Interleukin-3 and a nanobody: questions on a helical, acidic surface

How does a small binding domain hold a surface that is greasy, acidic and polar all at once? The target is interleukin-3 from a cat-like carnivore (Feliformia), a helical signalling protein. On the helices at this site, Leu35, Ile38, Met42 and Leu130 offer nonpolar surface, while Asp39, Glu131 and Asp134 carry negative charge. Beside them, a loop from Leu48 to Gln53 exposes backbone groups that can hydrogen-bond. A binder has to cover the nonpolar patches without stranding the polar ones.

The binder is a nanobody, a single antibody domain that makes contact mainly through three loops, CDR1, CDR2 and CDR3. Structures and outcomes alike are computed from modelled complexes, not measured. Numbering runs sequentially along each chain.

Target sequence: MSNLPIMYLLLLLLGFQAPQAQGRPFPTYQLNQYLAKIDEIMQILNKLPLPSQDPLDPNETETLRENTLLRPNLDAFLKAAENFHEDGLLIWKNLKEFLPLLPTPTPRGNPIHIEEDNWVDFQRKLTKYLEILDNFLNFKEKH

Starting nanobody, the first working design: EVQLVESGGGVVQPGGSLRLSCVASRIRFPLYIMAWYRQTPGNQRDWLATITSVDNKAYADSVKGRFTVSRDNAKNTVYLQMNSLRPEDTALYYCRDKFRDYWGQGTLVTVSS

Backbone model:
């Protein structure tokens, strides 16, 4: 309930804060919450070992890295999770919490394609997406 | 910045054993998916083994039964135990954090007859 889903990462960067007694601890609490959500998703994804695995197609990697597709890609993973029963439900529950954190600019291109009912394809692409999502949310600016 | 440092390489006779270590530092997350690769001159890196944070493991056919991957989460370290080494195992060995897509610098293993 104390979730602030209307807060975008960009709003946090611009310093928009609720005028409260004691400046909102929400950015610190929210950062800790999203790390825990990524951890829970990764524990589910890690149930299957990754055998010798080719890297993602460069086009797929480019699509996952496109900032204007960050929200459409999340929507694609949420929809794909519906195909994986209990594990998919648990992933969906954790992943949907990122929706209010993402901006909605005009997309440049189509969202990531996830092969229907293909857990390995879903696992590979979501693992990469979560790394990209963490980088976006962490405001990681290194040279 | 995440840093991966491999160690434990060296010169060993055929049939011998070595244990490689990969120590990770400056990490924000557990080591979710760690893998070992090797590379000989002029070739691509070959995948050898993967270990996940829930201790699921997978091996390339070429090393099954001879190599064992393991981890010590308290030390942020992943190991590769290599037994029954053969001259064809001579290579530069790398660990990789597959979640963050970082590579270590590698450690050289030479199996000399």

Candidate 1. Does changing Thr50→Tyr in CDR2 together with Lys98→Arg in CDR3 make this a better binder?
Result: No, a far worse one, by prediction. In the working design, Thr50 has no steady contact and Lys98 only brushes target Gln53. The candidate has no reliable modelled placement, so its contacts cannot explain the drop, and the edits cannot be judged separately.

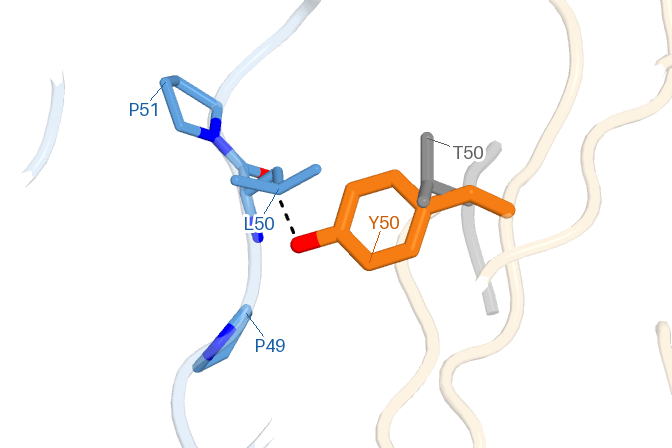
Close-up of Thr50→Tyr near target Pro49, Leu50 and Pro51, with the old side chain gray, the new one orange and the target's residues blue. Each close-up shows one of several predicted models, with close polar atoms joined by dashes; the text counts only contacts that most of the models share.

Candidate 2. How, if at all, does predicted binding shift with Tyr32→Leu in CDR1 and Phe99→Arg in CDR3?
Result: It shifts sharply downward. Tyr32 hydrogen-bonds to target Asp39 and lies against Asp39 and Met42, while its backbone bonds to Asn46. Phe99 covers Met42, Leu130 and Glu131. Leucine cannot replace the tyrosine's hydroxyl, which may be part of the loss, but the new pose is too uncertain to show it.

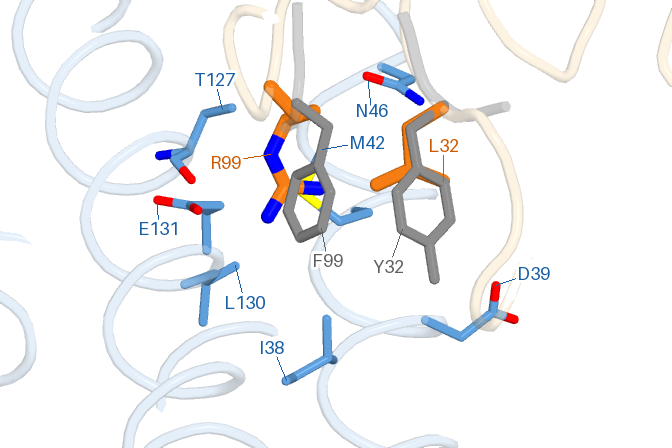
Close-up of Tyr32→Leu and Phe99→Arg, laid onto the earlier design's pose, with target Asp39, Met42, Leu130 and Glu131 among the residues drawn.

Candidate 3. Is the variant with Tyr32→Val in CDR1 and Val54→Ser in CDR2 predicted to bind more strongly?
Result: No, it appears to bind far more weakly. The working design still has Tyr32 on Asp39 and Met42, and Val54 against target Asn46. Both edits shrink a side chain that touches the target, so lost contact surface is a plausible cause. No dependable pose emerges to confirm it.

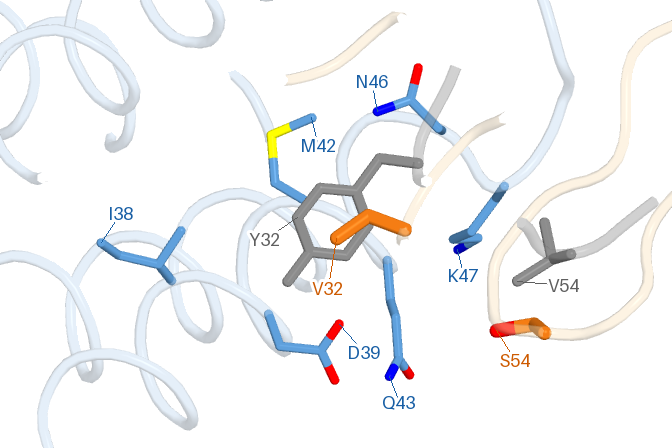
Close-up of Tyr32→Val and Val54→Ser, with target Asp39, Met42, Gln43 and Asn46 among the residues drawn.

Candidate 4. Does the variant with Arg28→His and Tyr32→Arg, both in CDR1, retain, exceed or fall short of the working design's predicted binding?
Result: It falls far short. Arg28 forms a salt bridge with target Asp134 and hydrogen-bonds to Tyr34 and Asn138; Tyr32 serves Asp39, Met42 and Asn46. Histidine carries positive charge less dependably than arginine, which may weaken the pairing with Asp134. The model gives no trustworthy new contacts, and the two effects stay tangled.

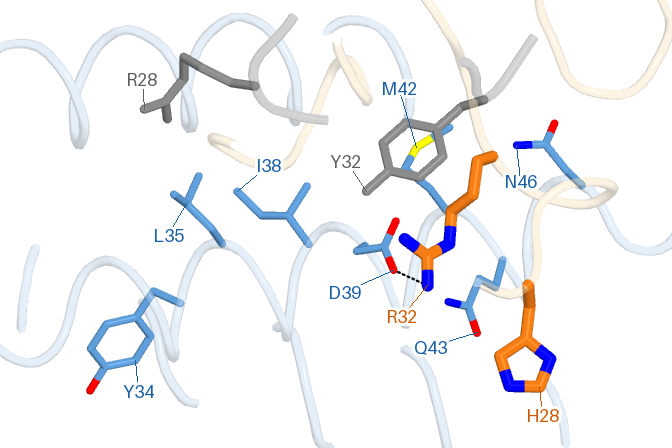
Close-up of Arg28→His and Tyr32→Arg, with target Tyr34, Asp39, Met42 and Asn46 among the residues drawn.

Candidate 5. True or false: Ile33→Thr in CDR1 and Asn56→Gly in CDR2 make the binder weaker?
Result: True, much weaker, as modelled. Ile33 makes only slight contact with Met42, Asn46 and Thr127. Asn56 does more: its side chain hydrogen-bonds to the backbone of target Asn46 and Lys47, and it rests on Pro49. Glycine has no side chain to make those bonds, a likely contributor, though the candidate's own pose is unresolved.

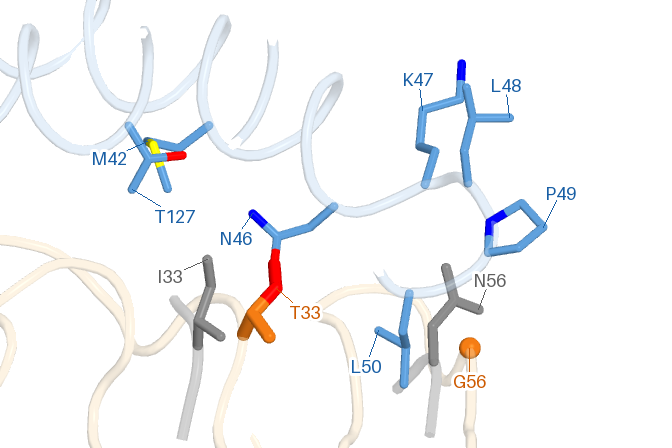
Close-up of Ile33→Thr and Asn56→Gly, with target Met42, Asn46, Lys47 and Pro49 among the residues drawn.

Candidate 6. Does pairing Phe29→Ile in CDR1 with Lys98→Arg in CDR3 give a better binder?
Result: Yes, a better one is predicted, and it becomes the working design. Phe29 touches Leu35, Ile38 and Asp134; Ile29 keeps only Leu35. Tyr32 now also covers Ile38, while Arg28 loses its hydrogen bond to Asn138. Arg98 gains hydrogen bonds to Gln53 and the backbone of Ser52. Those new polar contacts may outweigh the losses, but the edits were not separated.

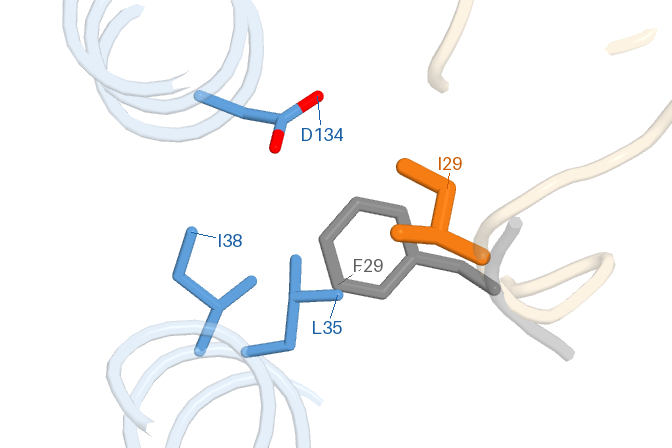
Close-up of Phe29→Ile with target Leu35, Ile38 and Asp134.

Candidate 7. What happens to predicted binding, if anything, with Pro30→Gly in CDR1 and Ser53→Thr in CDR2?
Result: It drops steeply. Pro30 only grazes target Asp39, whereas Ser53 hydrogen-bonds to Asn46. Glycine is more flexible than proline, so a looser CDR1 is one possible reason. With no settled pose, neither edit can be blamed alone.

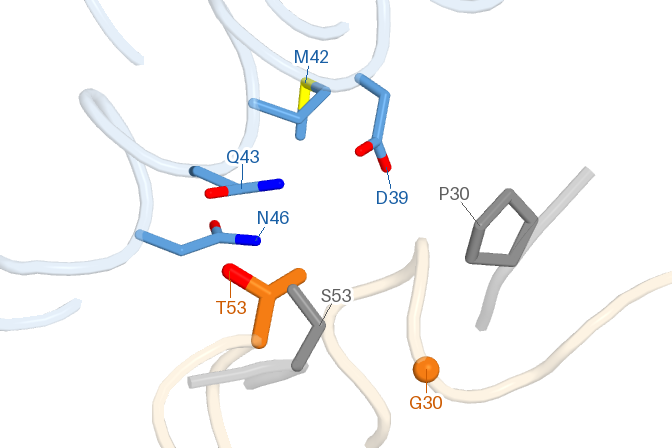
Close-up of Pro30→Gly and Ser53→Thr, laid onto the earlier design's pose, with target Asp39, Met42, Gln43 and Asn46.

Candidate 8. Is the variant with Ile33→Leu in CDR1 and Asp101→Ser in CDR3 predicted to bind the target more strongly?
Result: No, much more weakly. Ile33 now sits firmly against target Met42, and Asp101 lightly touches Lys128. Leucine is as greasy as isoleucine but shaped differently, so fit may matter here; equally, serine removes a negative charge near a lysine. The uncertain model does not decide between them.

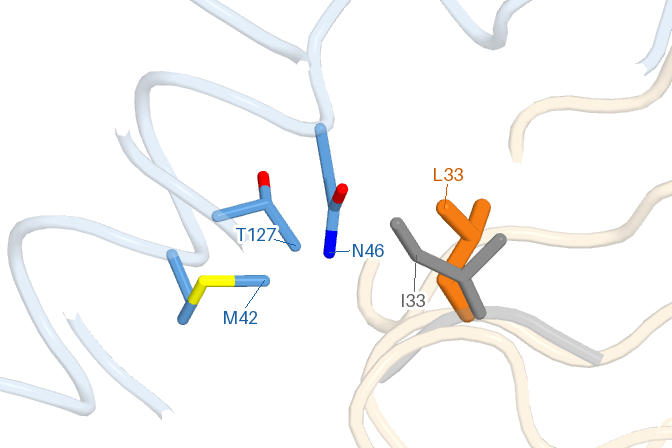
Close-up of Ile33→Leu with target Met42, Asn46 and Thr127.

Candidate 9. With Ile29→Arg in CDR1 and Val54→Ile in CDR2, does predicted binding match, exceed or fall short of the working design's?
Result: It falls short, plainly but not drastically. Arg29 keeps Leu35 and gains a salt bridge with target Asp134. Ile54, however, touches Gln43 instead of Asn46. Elsewhere Ile33 leaves Met42, Ser53 loses its bond to Asn46, and Asn56 loses the Lys47 backbone. The added charge pair apparently does not repay these losses.

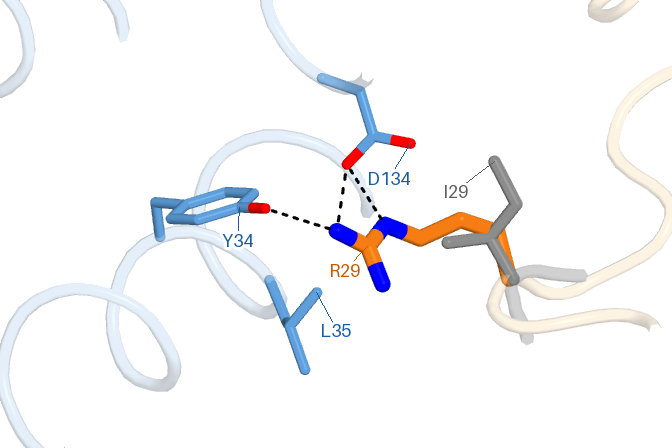
Close-up of Ile29→Arg with target Tyr34, Leu35 and Asp134.

Candidate 10. True or false: Ser53→Gly in CDR2 and Phe99→Asn in CDR3 weaken the binder?
Result: True, and the predicted loss is large. Ser53 hydrogen-bonds to target Asn46, and Phe99 covers Met42, Leu130 and Glu131. Asparagine is smaller and polar, probably a poor substitute on that largely nonpolar patch. The replacement contacts cannot be read with confidence.

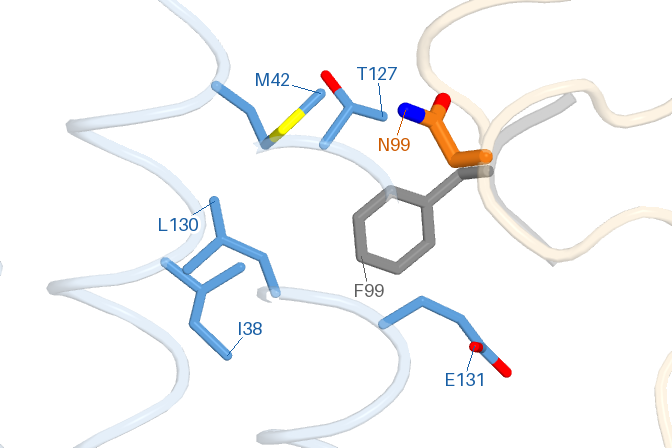
Close-up of Phe99→Asn, laid onto the earlier design's pose, with target Met42, Thr127, Leu130 and Glu131 among the residues drawn.

Candidate 11. Do Thr52→Asn and Val54→His, both in CDR2, make this a better binder?
Result: No, a far worse one by prediction, although the local contacts look richer. Asn52 hydrogen-bonds to the backbone of target Asn46, and His54 reaches Gln43, Asn46 and Lys47. Meanwhile Tyr32 loses Ile38 and Ile33 loses Met42. Those nonpolar losses may contribute, but the contacts do not fully account for so large a fall.

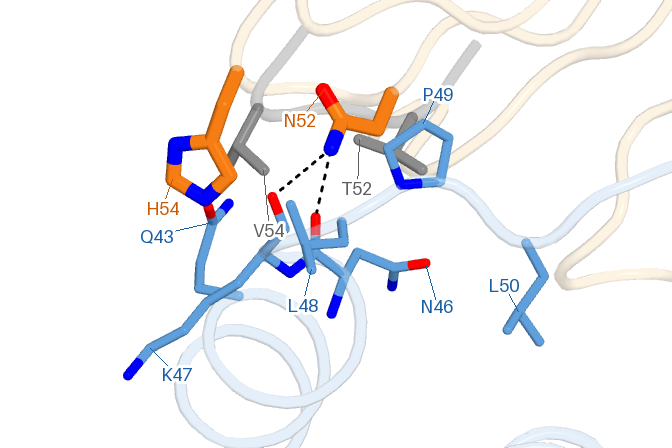
Close-up of Thr52→Asn and Val54→His, with target Gln43, Asn46 and Lys47 among the residues drawn.

Candidate 12. How does predicted binding move, if it moves, with Thr52→Asn in CDR2 and Phe99→Tyr in CDR3?
Result: It moves far downward. Thr52 rests on target Asn46; Phe99 again covers Met42, Leu130 and Glu131. Tyrosine keeps the aromatic ring but adds a polar hydroxyl, which may be unwelcome there. Thr52→Asn could also be responsible, and the pose is too unsure to tell.

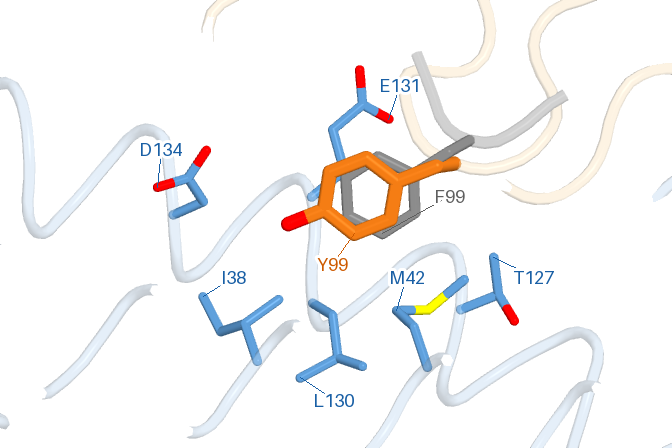
Close-up of Phe99→Tyr, with target Met42, Leu130, Glu131 and Asp134 among the residues drawn.

Candidate 13. Is the variant with Ile51→Leu in CDR2 and Arg98→His in CDR3 predicted to bind more strongly?
Result: No, far more weakly. Ile51 has no steady target contact, but Arg98 hydrogen-bonds to Gln53 and the backbone of Ser52. Histidine is shorter and may not reach them. This remains a guess, since the model offers no firm placement.

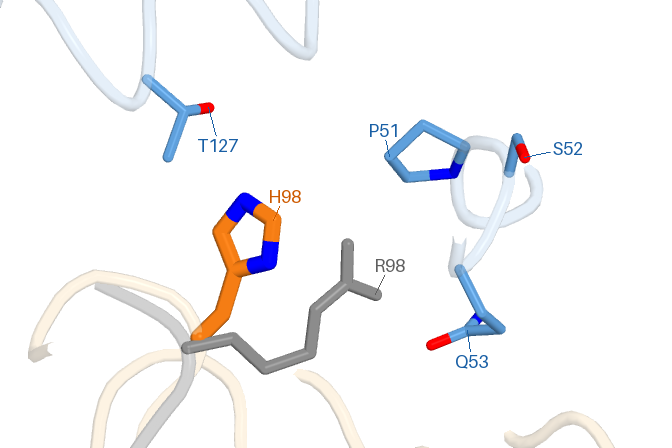
Close-up of Arg98→His, laid onto the earlier design's pose, with target Pro51, Ser52, Gln53 and Thr127.

Candidate 14. Does the variant with Pro30→Ala in CDR1 and Ala58→Arg in CDR2 keep, beat or miss the working design's predicted binding?
Result: It misses by a wide margin. Pro30 barely meets target Asp39, and Ala58 barely meets Leu50. Arginine is much bulkier than alanine and may crowd the loop. Such slight starting contacts do not themselves explain the size of the loss.

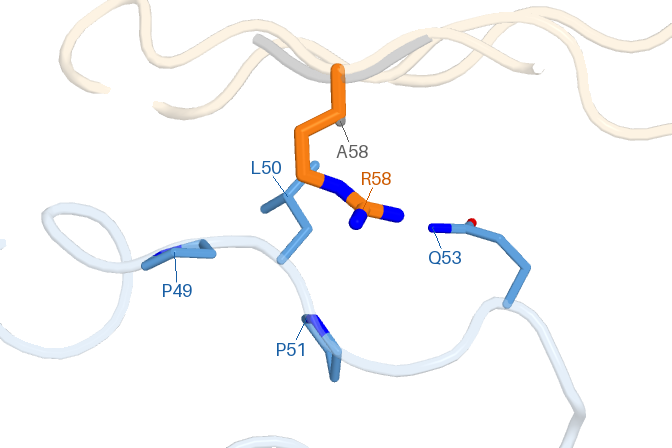
Close-up of Ala58→Arg, laid onto the earlier design's pose, with target Pro49, Leu50, Pro51 and Gln53.

Candidate 15. True or false: Arg26→Thr in CDR1 and Thr50→Tyr in CDR2 make the binder weaker?
Result: False; it is predicted to become stronger, and it is the new working design. Residue 26 has no steady contact before or after. The binder's Tyr50 lies on target Leu50 and hydrogen-bonds to its backbone, and Ile33 joins it there. Arg98 now bonds to the Pro51 backbone instead of Gln53. Asn56 trades the Lys47 backbone for that of Leu48, and Ser53 loses Asn46. Tyrosine's larger aromatic surface plausibly helps, though Arg26→Thr was not tested apart.

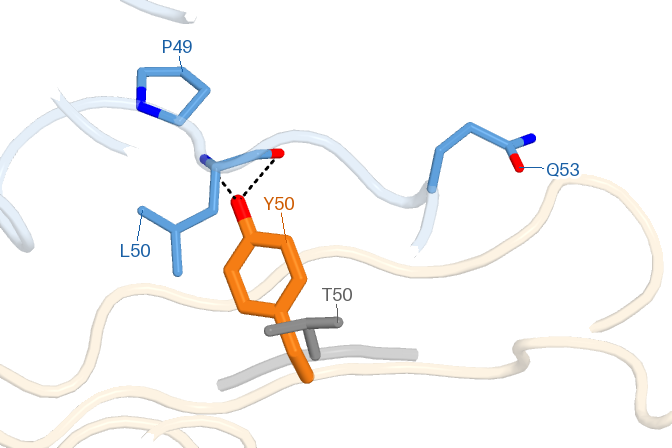
Close-up of Thr50→Tyr with target Pro49, Leu50 and Gln53.

Candidate 16. Do Val54→Asn and Asn56→Tyr, both in CDR2, make a better binder?
Result: No, a far worse one is predicted. Val54 lies on Gln43 and Asn46; Asn54 keeps Asn46 and hydrogen-bonds to the Gln43 backbone. Tyr56 rests on Pro49 but gives up Asn56's bonds to the backbone of Asn46 and Leu48. Ile33 also loses Met42. The lost backbone bonds are a reasonable suspect.

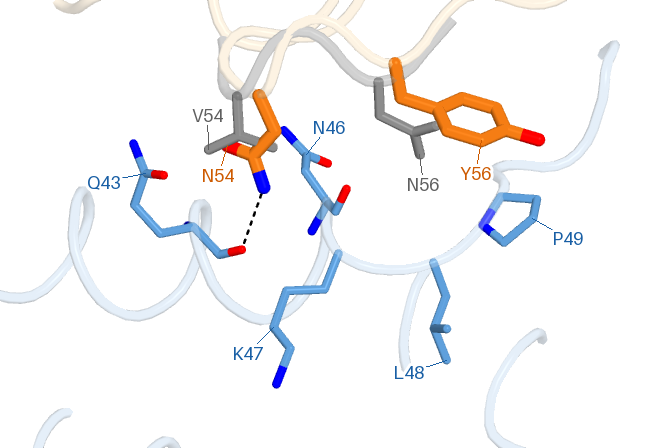
Close-up of Val54→Asn and Asn56→Tyr, with target Gln43, Asn46, Leu48 and Pro49 among the residues drawn.

Candidate 17. Which way, if any, does predicted binding shift with Tyr32→Gly in CDR1 and Phe99→Trp in CDR3?
Result: Strongly downward. Tyr32 covers Ile38, Asp39 and Met42 and hydrogen-bonds to Asp39; glycine removes that whole side chain, a likely cost. Phe99 touches Met42, Thr127, Leu130 and Glu131, and tryptophan may be too large there. No clear pose separates the two.

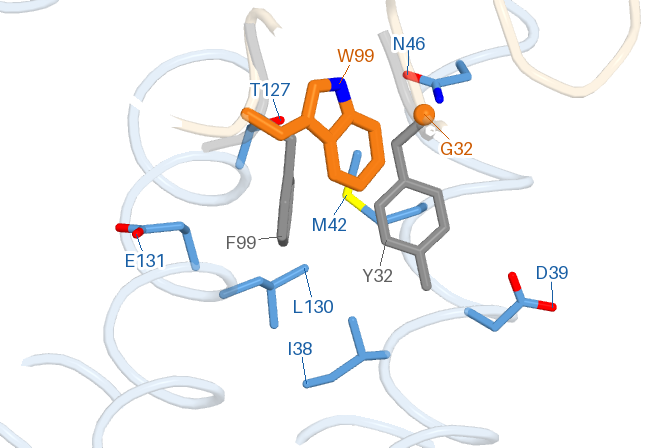
Close-up of Tyr32→Gly and Phe99→Trp, laid onto the earlier design's pose, with target Ile38, Asp39, Met42 and Leu130 among the residues drawn.

Candidate 18. Is the variant with Arg98→Tyr and Phe99→Gln, both in CDR3, predicted to bind more strongly?
Result: No, far more weakly. Arg98 hydrogen-bonds to the target's Pro51 backbone, while Phe99 covers the Met42, Thr127, Leu130 and Glu131 patch. Glutamine puts a polar group where an aromatic ring had been, which probably suits the patch less well. The variant's contacts remain unresolved.

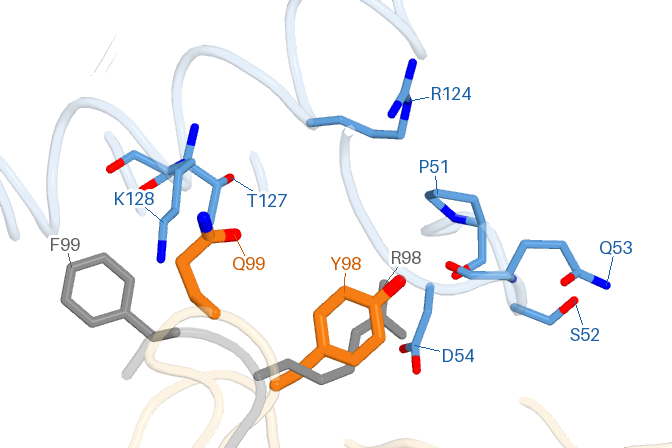
Close-up of Arg98→Tyr and Phe99→Gln, laid onto the earlier design's pose, with target Pro51, Ser52, Gln53 and Thr127 among the residues drawn.

The best design overall is therefore candidate 15, predicted to bind far better than the starting nanobody. It carries Arg26→Thr, Phe29→Ile, Thr50→Tyr and Lys98→Arg.

Final sequence: EVQLVESGGGVVQPGGSLRLSCVASTIRIPLYIMAWYRQTPGNQRDWLAYITSVDNKAYADSVKGRFTVSRDNAKNTVYLQMNSLRPEDTALYYCRDRFRDYWGQGTLVTVSS

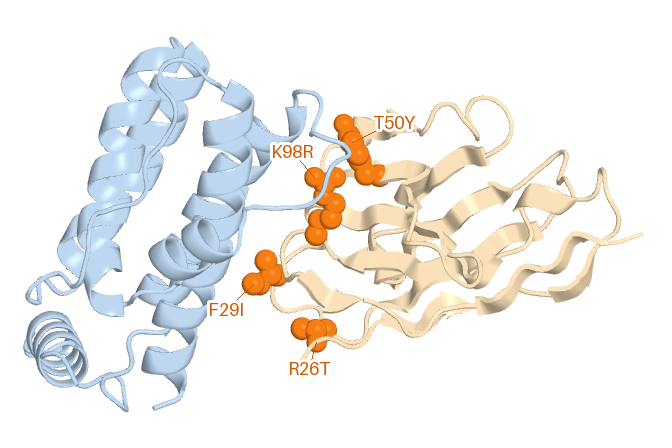
The whole final complex, with the target pale blue, the binder pale orange and the side chains that differ from the start shown as orange spheres.

What does this target want from a binder? The predictions favor phenylalanine at 99, covering Met42, Thr127, Leu130 and Glu131: arginine, asparagine, tyrosine, tryptophan and glutamine all accompany large losses, though always beside another edit. They favor tyrosine at 32, which combines an aromatic surface for Ile38 and Met42 with a hydrogen bond to Asp39; leucine, valine, arginine and glycine all fare badly, again in pairs.

Near the acidic helix, Arg28 is worth keeping for its salt bridge with Asp134. A second arginine at 29 forms another such bridge, yet its candidate is predicted to be worse. Isoleucine at 33 suits Met42 and Leu50, and neither threonine nor leucine appears in a successful pair.

Along the loop, the predictions favor side chains that reach the target's backbone: Asn56 to Asn46 and Leu48, Tyr50 to Leu50, and Arg98 to Pro51. Valine at 54 remains the safest choice, since serine, isoleucine, histidine and asparagine all come with losses.

Two cautions remain. Thr50→Tyr and Lys98→Arg fail together in the starting design, yet each later belongs to an improved pair, so an edit's value seems to depend on its surroundings. And a new contact is no guarantee: candidates 9, 11 and 16 all gain some and are still predicted to bind less well. Avoid trading the nonpolar core or the backbone hydrogen bonds for an isolated polar gain.